Substitutions in a nanobody designed against a Phnomibacter copper chaperone

Target, a copper chaperone from Phnomibacter (possibly a single domain of it): MKVLYSFLVLLLMTTAAQAQQPKQQRAEIKVPQATCEPCKQIIEQMAPKYVDGLIKINVIFKRGVVQVTWYPDRTNLEEIKTAIANAGFDADDVTANPDTYKKLPACCKKPEATPSPK

Starting nanobody: QVQLVESGGGLVQAGGSLRLSCAASGFIDRVWRMEWYRQAPGKEREGERLAFIDGHGTRYADSVKGRFTISRDNAKNTVYLQMNSLKPEDTAVYYCNVFVRPSRGYLKEYWGQGTQVTVSA

Predicted structure:
């Protein structure tokens, strides 16, 4: 891990004390499609099937985000985003799988990208 | 366009061994993960992922750990499943499954047609 430059708070605690790889890592992923309870259920059920080492996944559909915790020696953030994308949801800049997207409930689809404006 | 062809299935007595192969044809690039999956007859919704291999190594389901070994030959685009100490409950159709990431984005998923493994008591 590169040591900061301007930033102080890290320097304050002697970042050297963190010489070893973190045991767990956390992140928040933007998933704008995750706007209803069914989206939460789909993401939390399907995304773990595509990755190993995912500890926790929690969709906060009121904010369109997914909170994740994982073991960094078994997976990484890009793989987790890819897993969410394979469930049919854009995850940050990773584009959703169009085949799974088509099968999503209407409340999980993009407003202007409705597959069939019927 | 990728096709997967499984081979090596058949009838074997309990305690025996089989080696399954899954060869990929066509253009295959940026393989994400190769895995073996089985489904017992008449239990289509109860299929089981047995083993997979990706950039982080190999992993196994508890039901087969120590008995089955997944491996791959990158030069041949082939994944193998060595199955030892077979039991009647291992009777199933065995499928290989390959995920590729052709560009940055989502995964494409390919399945083989399946190969029958029958373990007699």
């Amino acid at each position: 891990m590169k040591v900061l430059y301007s930033f102080l708070v890290l320097l304050l605690m002697t970042t050297a004390a963190q010489a070893q790889q973190p045991k767990q890592q956390r992140a928040e992923i933007k998933v704008p499609q995750a706007t209803c309870e069914p989206c939460k259920q789909i993401i939390e059920q399907m995304a773990p099937k595509y990755v190993d080492g995912l500890i926790k996944i929690n969709v906060i559909f009121k904010r369109g985000v997914v909170q994740v915790t994982w073991y960094p020696d078994r997976t990484n953030l890009e793989e987790i985003k890819t897993a969410i994308a394979n469930a049919g949801f854009d995850a940050d800049d990773v584009t959703a799988n169009p085949d799974t997207y088509k099968k999503l409930p209407a409340c999980c689809k993009k407003p202007e990208a409705t597959p069939s404006p019927k | 366009q990728v096709q997967l062809v499984e081979s090596g299935g058949g009838l074997v007595q309990a305690g025996g061994s089989l080696r399954l192969s899954c060869a990929a044809s066509g253009f295959i690039d940026r393989v994400w993960r190769m895995e073996w999956y089985r489904q017992a007859p008449g239990k289509e919704r109860e299929g089981e992922r047995l083993a997979f291999i990706d950039g982080h190594g190999t992993r196994y389901a508890d039901s087969v750990k120590g008995r089955f070994t997944i491996s791959r030959d990158n030069a041949k685009n082939t994944v193998y499943l060595q199955m030892n100490s077979l039991k009647p409950e291992d009777t199933a159709v065995y499928y290989c499954n390959v995920f590729v990431r052709p560009s940055r984005g989502y995964l494409k998923e390919y399945w083989g047609q399946g190969t029958q493994v029958t373990v007699s008591a």

Residues are numbered sequentially along each chain, without an antibody numbering scheme. All structures and binding outcomes here are computational predictions, not measurements.

The site spans helices and loops of the target. In CDR1 of the starting nanobody, W32 packs against target E79 and T82, while R33 lies against target Y50 and hydrogen-bonds to its backbone. Framework R49 bonds to the backbone of target K49. In CDR2, F52 and R59 meet target D52, and H56 rests on target R74, T75 and E79. In CDR3, F99 contacts target Y50, R104 forms salt bridges with target E78 and D93, Y106 covers target A96 to P98, and L107 sits on target T82 and N86. Substitutions always refer to the nanobody, and the starting design is the first running best.

Mutant 1. F52S with G105A reduces predicted binding. In the running best, F52 packs against target D52, and G105 in CDR3 grazes target T82, V94 and T95. The mutant cannot be placed reliably on the target. Serine gives up the ring's packing surface and alanine restricts a flexible backbone, so either could be responsible.

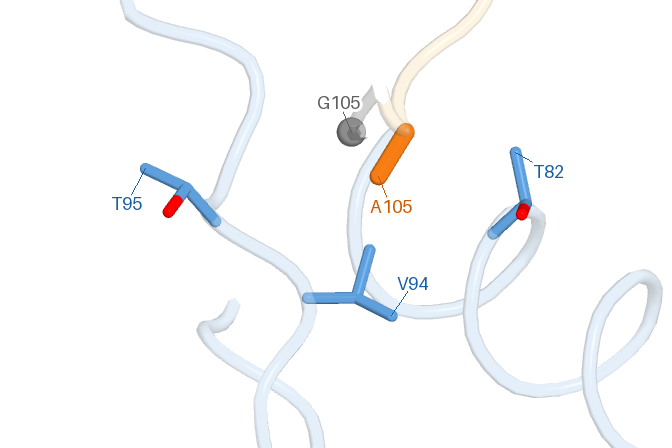
G105A near target T82, V94 and T95, with the old side chain in gray, the new one in orange and target residues in blue. Here and below, any dashes link polar atoms that lie close in one sampled model; the text follows the consensus of the predictions, so the two can differ.

Mutant 2. With R104G, G105L and L107R, all in CDR3, predicted binding is greatly reduced, and no dependable pose emerges. Glycine cannot keep the salt bridges of R104, leucine adds bulk close to the target, and arginine brings a charge to where L107 packed on target T82 and N86. Their effects cannot be separated.

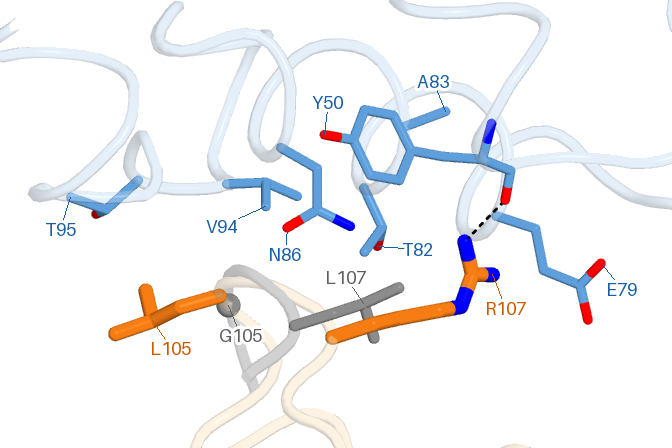
L107R and G105L with nearby target residues, including Y50, T82, N86 and V94.

Mutant 3. The pair Y106F and L107T ranks far worse. Phenylalanine keeps the ring that lay over target A96 to P98 but lacks the hydroxyl, while threonine is shorter and more polar than leucine and may not reach across target T82 and N86. With the binding mode uncertain, these explanations remain inferences.

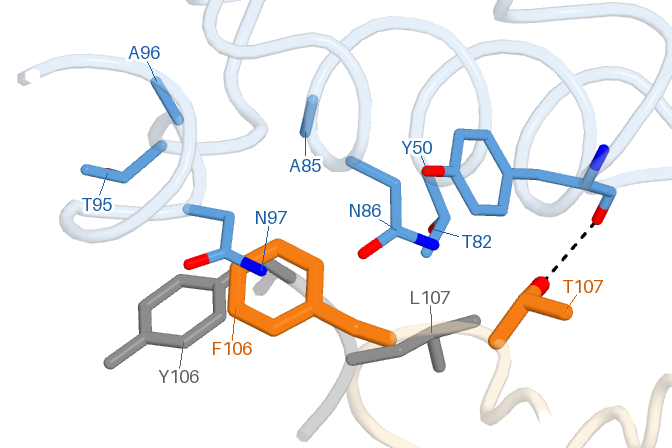
Y106F and L107T beside target residues including T82, N86, A96 and N97.

Mutant 4. F99W and L107W together rank worse than the running best. Both enlarge hydrophobic CDR3 side chains, one facing target Y50 and the other target T82 and N86. No convincing complex is obtained, perhaps because there is too little room for an indole ring at one or both positions.

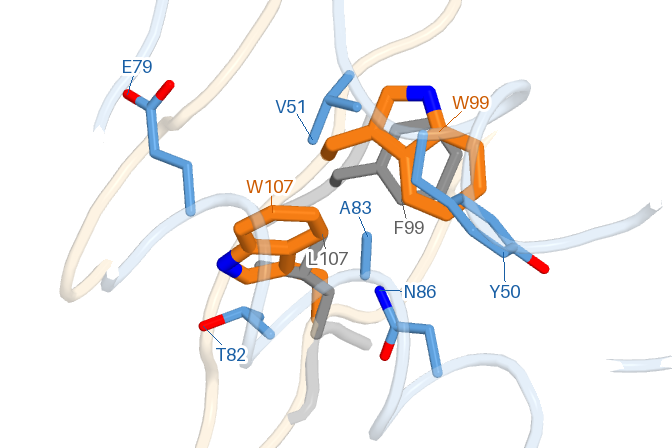
L107W and F99W beside target residues including Y50, T82 and N86.

Mutant 5. D54N in CDR2 and S103P in CDR3 improve predicted binding. Neither position holds a steady contact before or after, but nanobody W32 gains a hydrogen bond to the backbone of target Y50, and L107 now packs against that tyrosine. Asparagine may ease repulsion near target D52, and proline may stiffen CDR3, though neither is tested alone. This mutant becomes the running best.

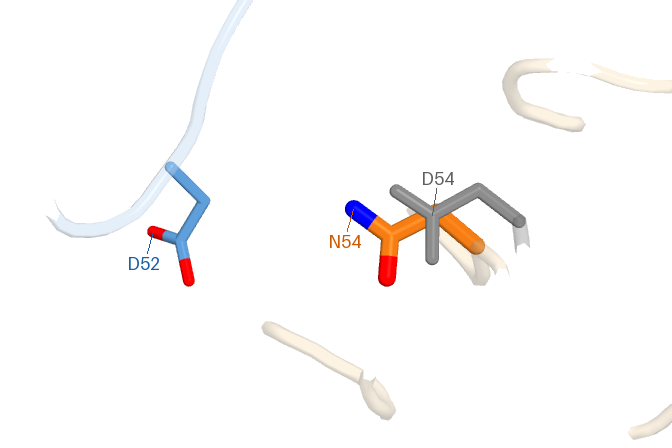
D54N near target D52.

Mutant 6. Combining F52Y with L107H reduces predicted binding sharply and leaves the pose unresolved. Tyrosine adds a hydroxyl to the ring that packed on target D52. Histidine puts a polar ring in place of the leucine spanning target Y50, T82 and N86, plausibly a poor match for the nonpolar parts of those residues.

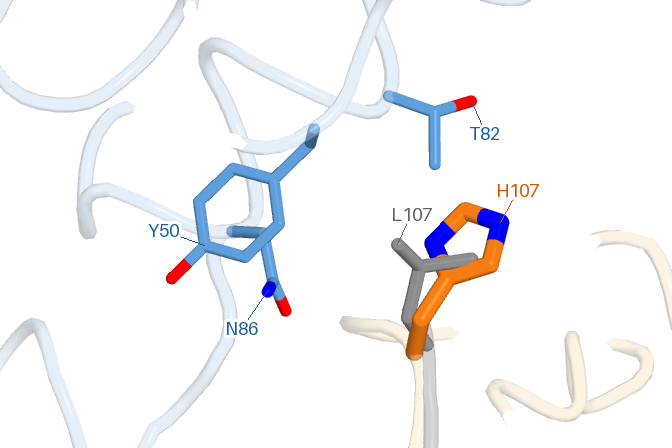
L107H, overlaid on the earlier design's pose, with target Y50, T82 and N86.

Mutant 7. The mutant carrying R101Y and L107E ranks far worse. In the running best, R101 of CDR3 hydrogen-bonds to target T82, next to the patch covered by L107. The mutant has no trustworthy placement. Trading a positive charge for a ring while adding a negative one probably suits a surface bearing target E78 and E79 poorly.

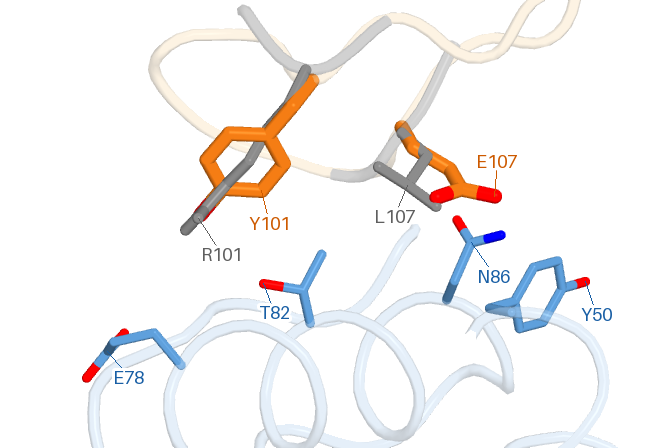
R101Y and L107E, overlaid on the earlier design's pose, with target Y50, E78, T82 and N86.

Mutant 8. For F52Q, R101K and Y106K, predicted binding is much reduced, and the model settles on no clear arrangement. The rings that packed on target D52 and on target N97 and P98 both give way to flexible polar chains. Lysine at 101 keeps the charge but may miss target T82. Lost aromatic packing is a plausible cause.

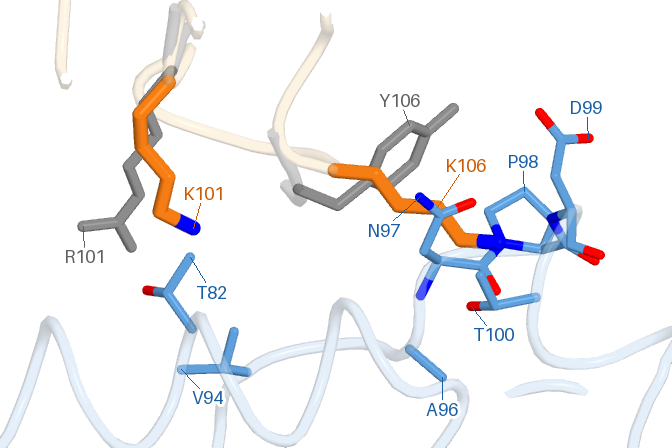
Y106K and R101K, overlaid on the earlier design's pose, with target residues including T82, A96, N97 and P98.

Mutant 9. F99Q, R101S and G105W leave predicted binding about unchanged. Q99 loses hold of target Y50, S101 only brushes target T82, and nanobody W32 and R33 lose contacts with target K49 or Y50. In exchange, W105 packs on target T95, nanobody R104 engages target D93 and the T95 backbone, and Y106 reaches target A85. Gains on one side seem to offset losses on the other, and the running best stays.

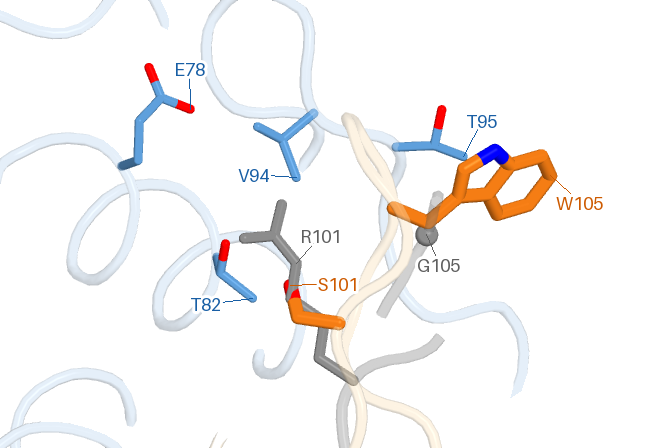
G105W and R101S with target E78, T82, V94 and T95.

Mutant 10. The single substitution F99I improves predicted binding greatly. Isoleucine packs against target Y50 just as phenylalanine did, so the contacts alone do not explain the gain. A compact, branched side chain may fit the tyrosine more comfortably, or may better support the base of CDR3. F99I is carried forward in the new running best.

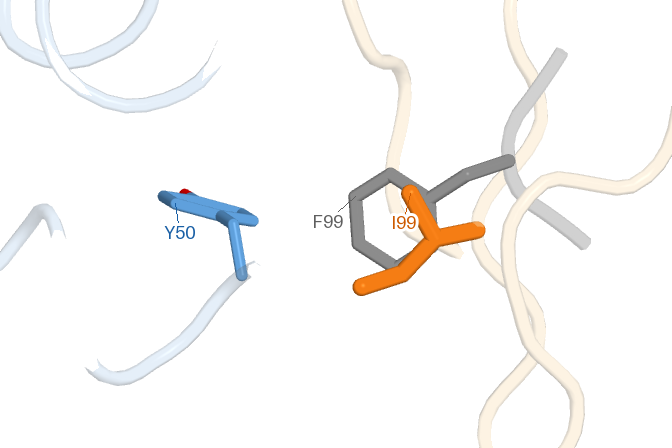
F99I beside target Y50.

Mutant 11. F52Y, G105K and E109P together rank far worse. Y52 hydrogen-bonds to target D52, K105 makes only glancing contacts, and P109 in CDR3 loses the glutamate's faint touch on target Y50. Nanobody R104 and Y106 gain backbone bonds to target T95, but I99 leaves target Y50, and W32 and R33 lose their bonds to the target backbone there. The new hydrogen bonds apparently cannot make up for this.

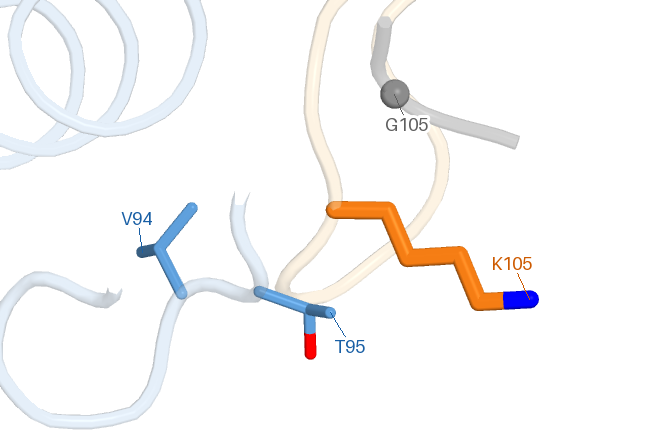
G105K near target V94 and T95.

Mutant 12. With D29F, I99F and P103R, predicted binding is strongly reduced and no reliable pose is found. Neither D29 in CDR1 nor P103 had a steady target contact. Restoring phenylalanine against target Y50 undoes the gain of mutant 10 and probably contributes, although the other substitutions could also disturb their loops.

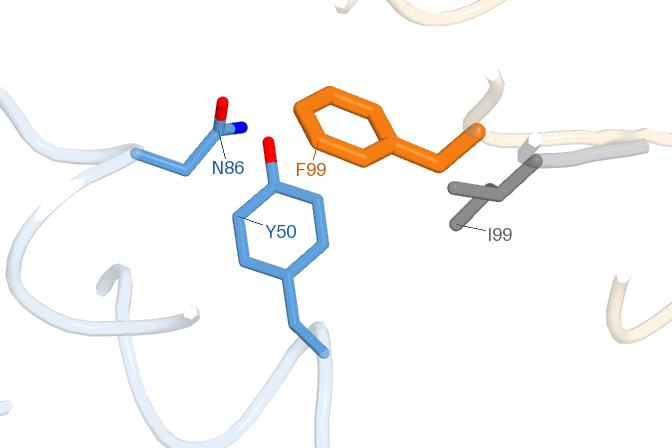
I99F, overlaid on the earlier design's pose, with target Y50 and N86.

Mutant 13. F52L plus V100D ranks worse. Leucine keeps the packing on target D52, and position 100 in CDR3 has no lasting target contact as either valine or aspartate. The contacts offer no explanation, though an effect on loop shape is possible.

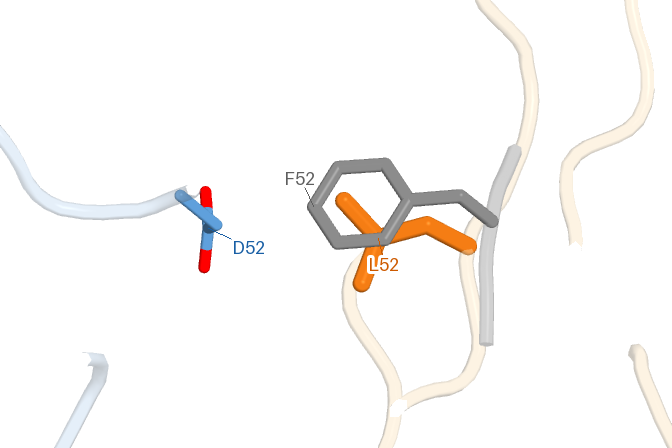
F52L beside target D52.

Mutant 14. On its own, I28T in CDR1 reduces predicted binding. Neither residue engages the target steadily, and the mutant even gains packing and a hydrogen bond between nanobody R101 and target T82. The isoleucine may help hold CDR1 in shape, a role the smaller, polar threonine would fill less well.

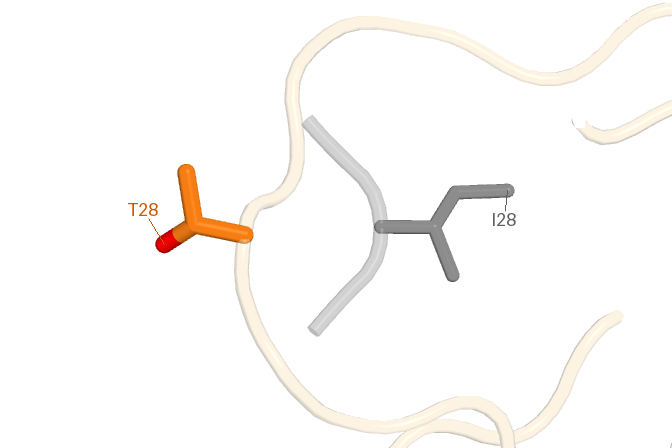
I28T, with the old binder overlaid on the new pose and no target residue close enough to draw.

Mutant 15. When F52L is paired with L107P, predicted binding is reduced. L52 still packs on target D52. P107 keeps target T82 and N86 and adds A85, but loses Y50, and its backbone bond moves from target N86 to N97. Nanobody R101 gains contacts with target E78 and T82, while W32 loses its bond to target Y50. A weaker hold on that tyrosine may matter, though F52L could share the cost.

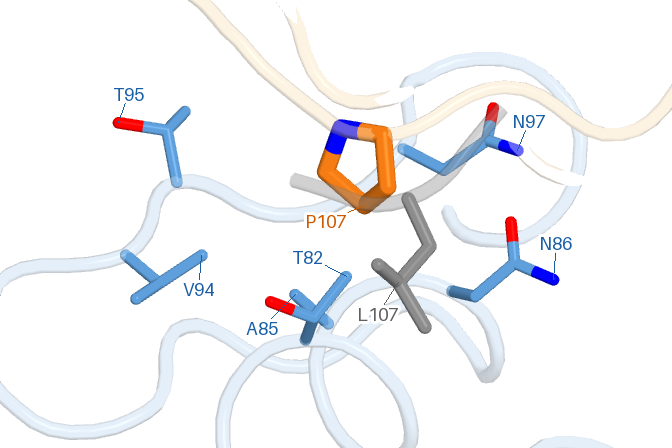
L107P, with the old binder overlaid on the new pose, among target residues including T82, A85, N86 and N97.

Mutant 16. F52L, V100D and P102T together improve predicted binding. L52 preserves the packing on target D52, and neither CDR3 position makes steady contact before or after. The only difference from mutant 13 is P102T, which therefore accounts for the turnaround in this background. Removing the proline next to P103 may let the loop adopt a more suitable shape. All three substitutions enter the running best.

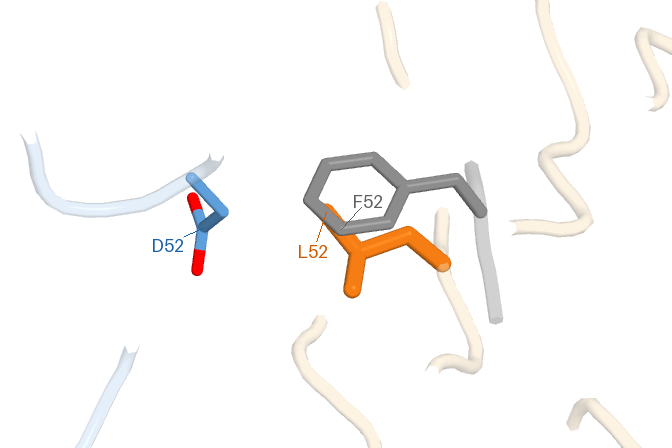
F52L next to target D52.

Mutant 17. N54Y alone ranks far worse. In the running best, N54 of CDR2 lightly touches target D52 and R74, whereas the mutant cannot be positioned with confidence. A large ring probably crowds this charged edge of the site or distorts CDR2.

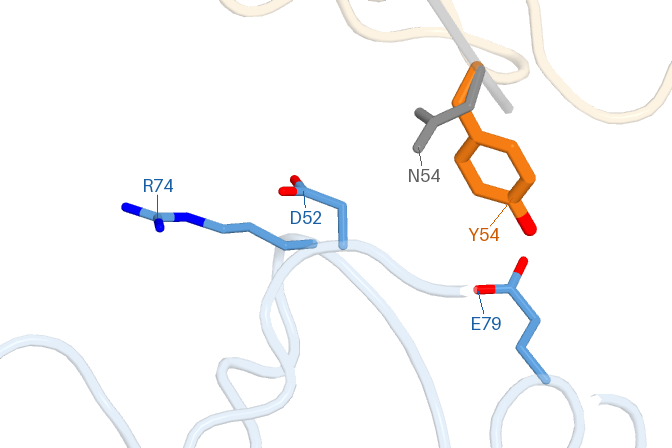
N54Y, overlaid on the earlier design's pose, with target D52, R74 and E79.

Mutant 18. I99Q greatly reduces predicted binding. Glutamine only skims target Y50, where isoleucine packed. Nanobody W32 and Y106 lose their hydrogen bonds to the target backbone, and L52 leaves target D52, although R33, R59 and R101 gain contacts. As in mutant 9, the polar amide seems a poor partner for the tyrosine ring.

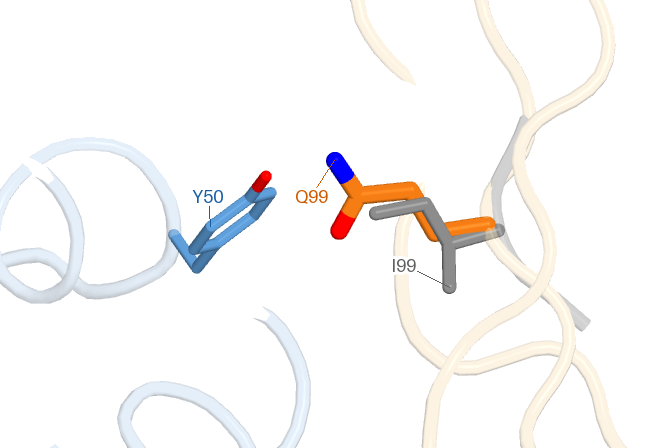
I99Q, with the old binder overlaid on the new pose, beside target Y50.

Mutant 19. The reversion I99F, made alone, ranks far worse. Phenylalanine still packs on target Y50, as nanobody R33 now does, but Y106 loses its hydrogen bond to the backbone of target A96. Together with mutants 10 and 18, this suggests that position 99 depends on shape as well as hydrophobicity.

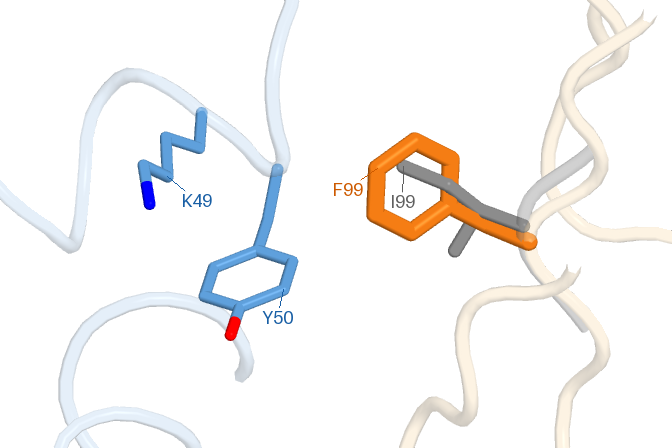
I99F with target K49 and Y50.

The overall best is mutant 16, which carries F52L, D54N, F99I, V100D, P102T and S103P. It ranks far better than the starting design, and its interface is predicted with confidence.

Final nanobody: QVQLVESGGGLVQAGGSLRLSCAASGFIDRVWRMEWYRQAPGKEREGERLALINGHGTRYADSVKGRFTISRDNAKNTVYLQMNSLKPEDTAVYYCNVIDRTPRGYLKEYWGQGTQVTVSA

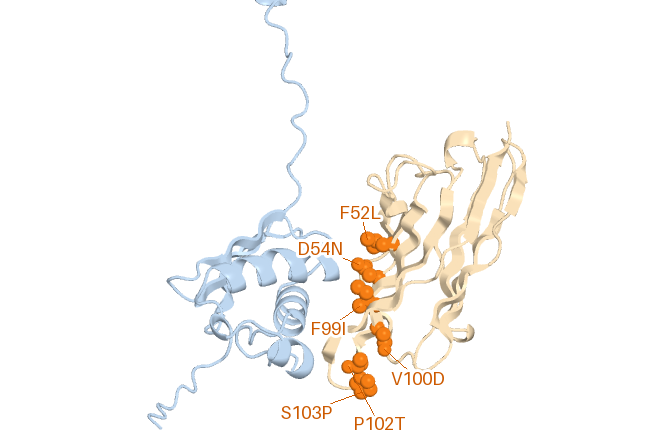
The final complex, with the target in pale blue, the nanobody in pale orange and side chains that differ from the start as orange spheres.

The predictions favor a binder that holds target Y50 with compact aliphatic side chains. The clearest preference is isoleucine at nanobody position 99, over both phenylalanine and glutamine. L107 bridges target Y50, T82 and N86, and every mutant replacing it ranks worse, though always with other substitutions present. Around these, the best model has W32 and R33 bonding to the backbone of target Y50 and K49, the ring of Y106 covering target A96 to P98, and H56 hydrogen-bonding to target E79. Target D52 is met by hydrophobic L52 and a salt bridge from R59.

Away from the main contacts, the predictions favor isoleucine at nanobody position 28, the modest polar side chain of N54, and threonine at 102 in the company of L52, D100 and P103. They argue against a bulky ring at 54 and against giving up the hold on target Y50 for additional polar contacts elsewhere.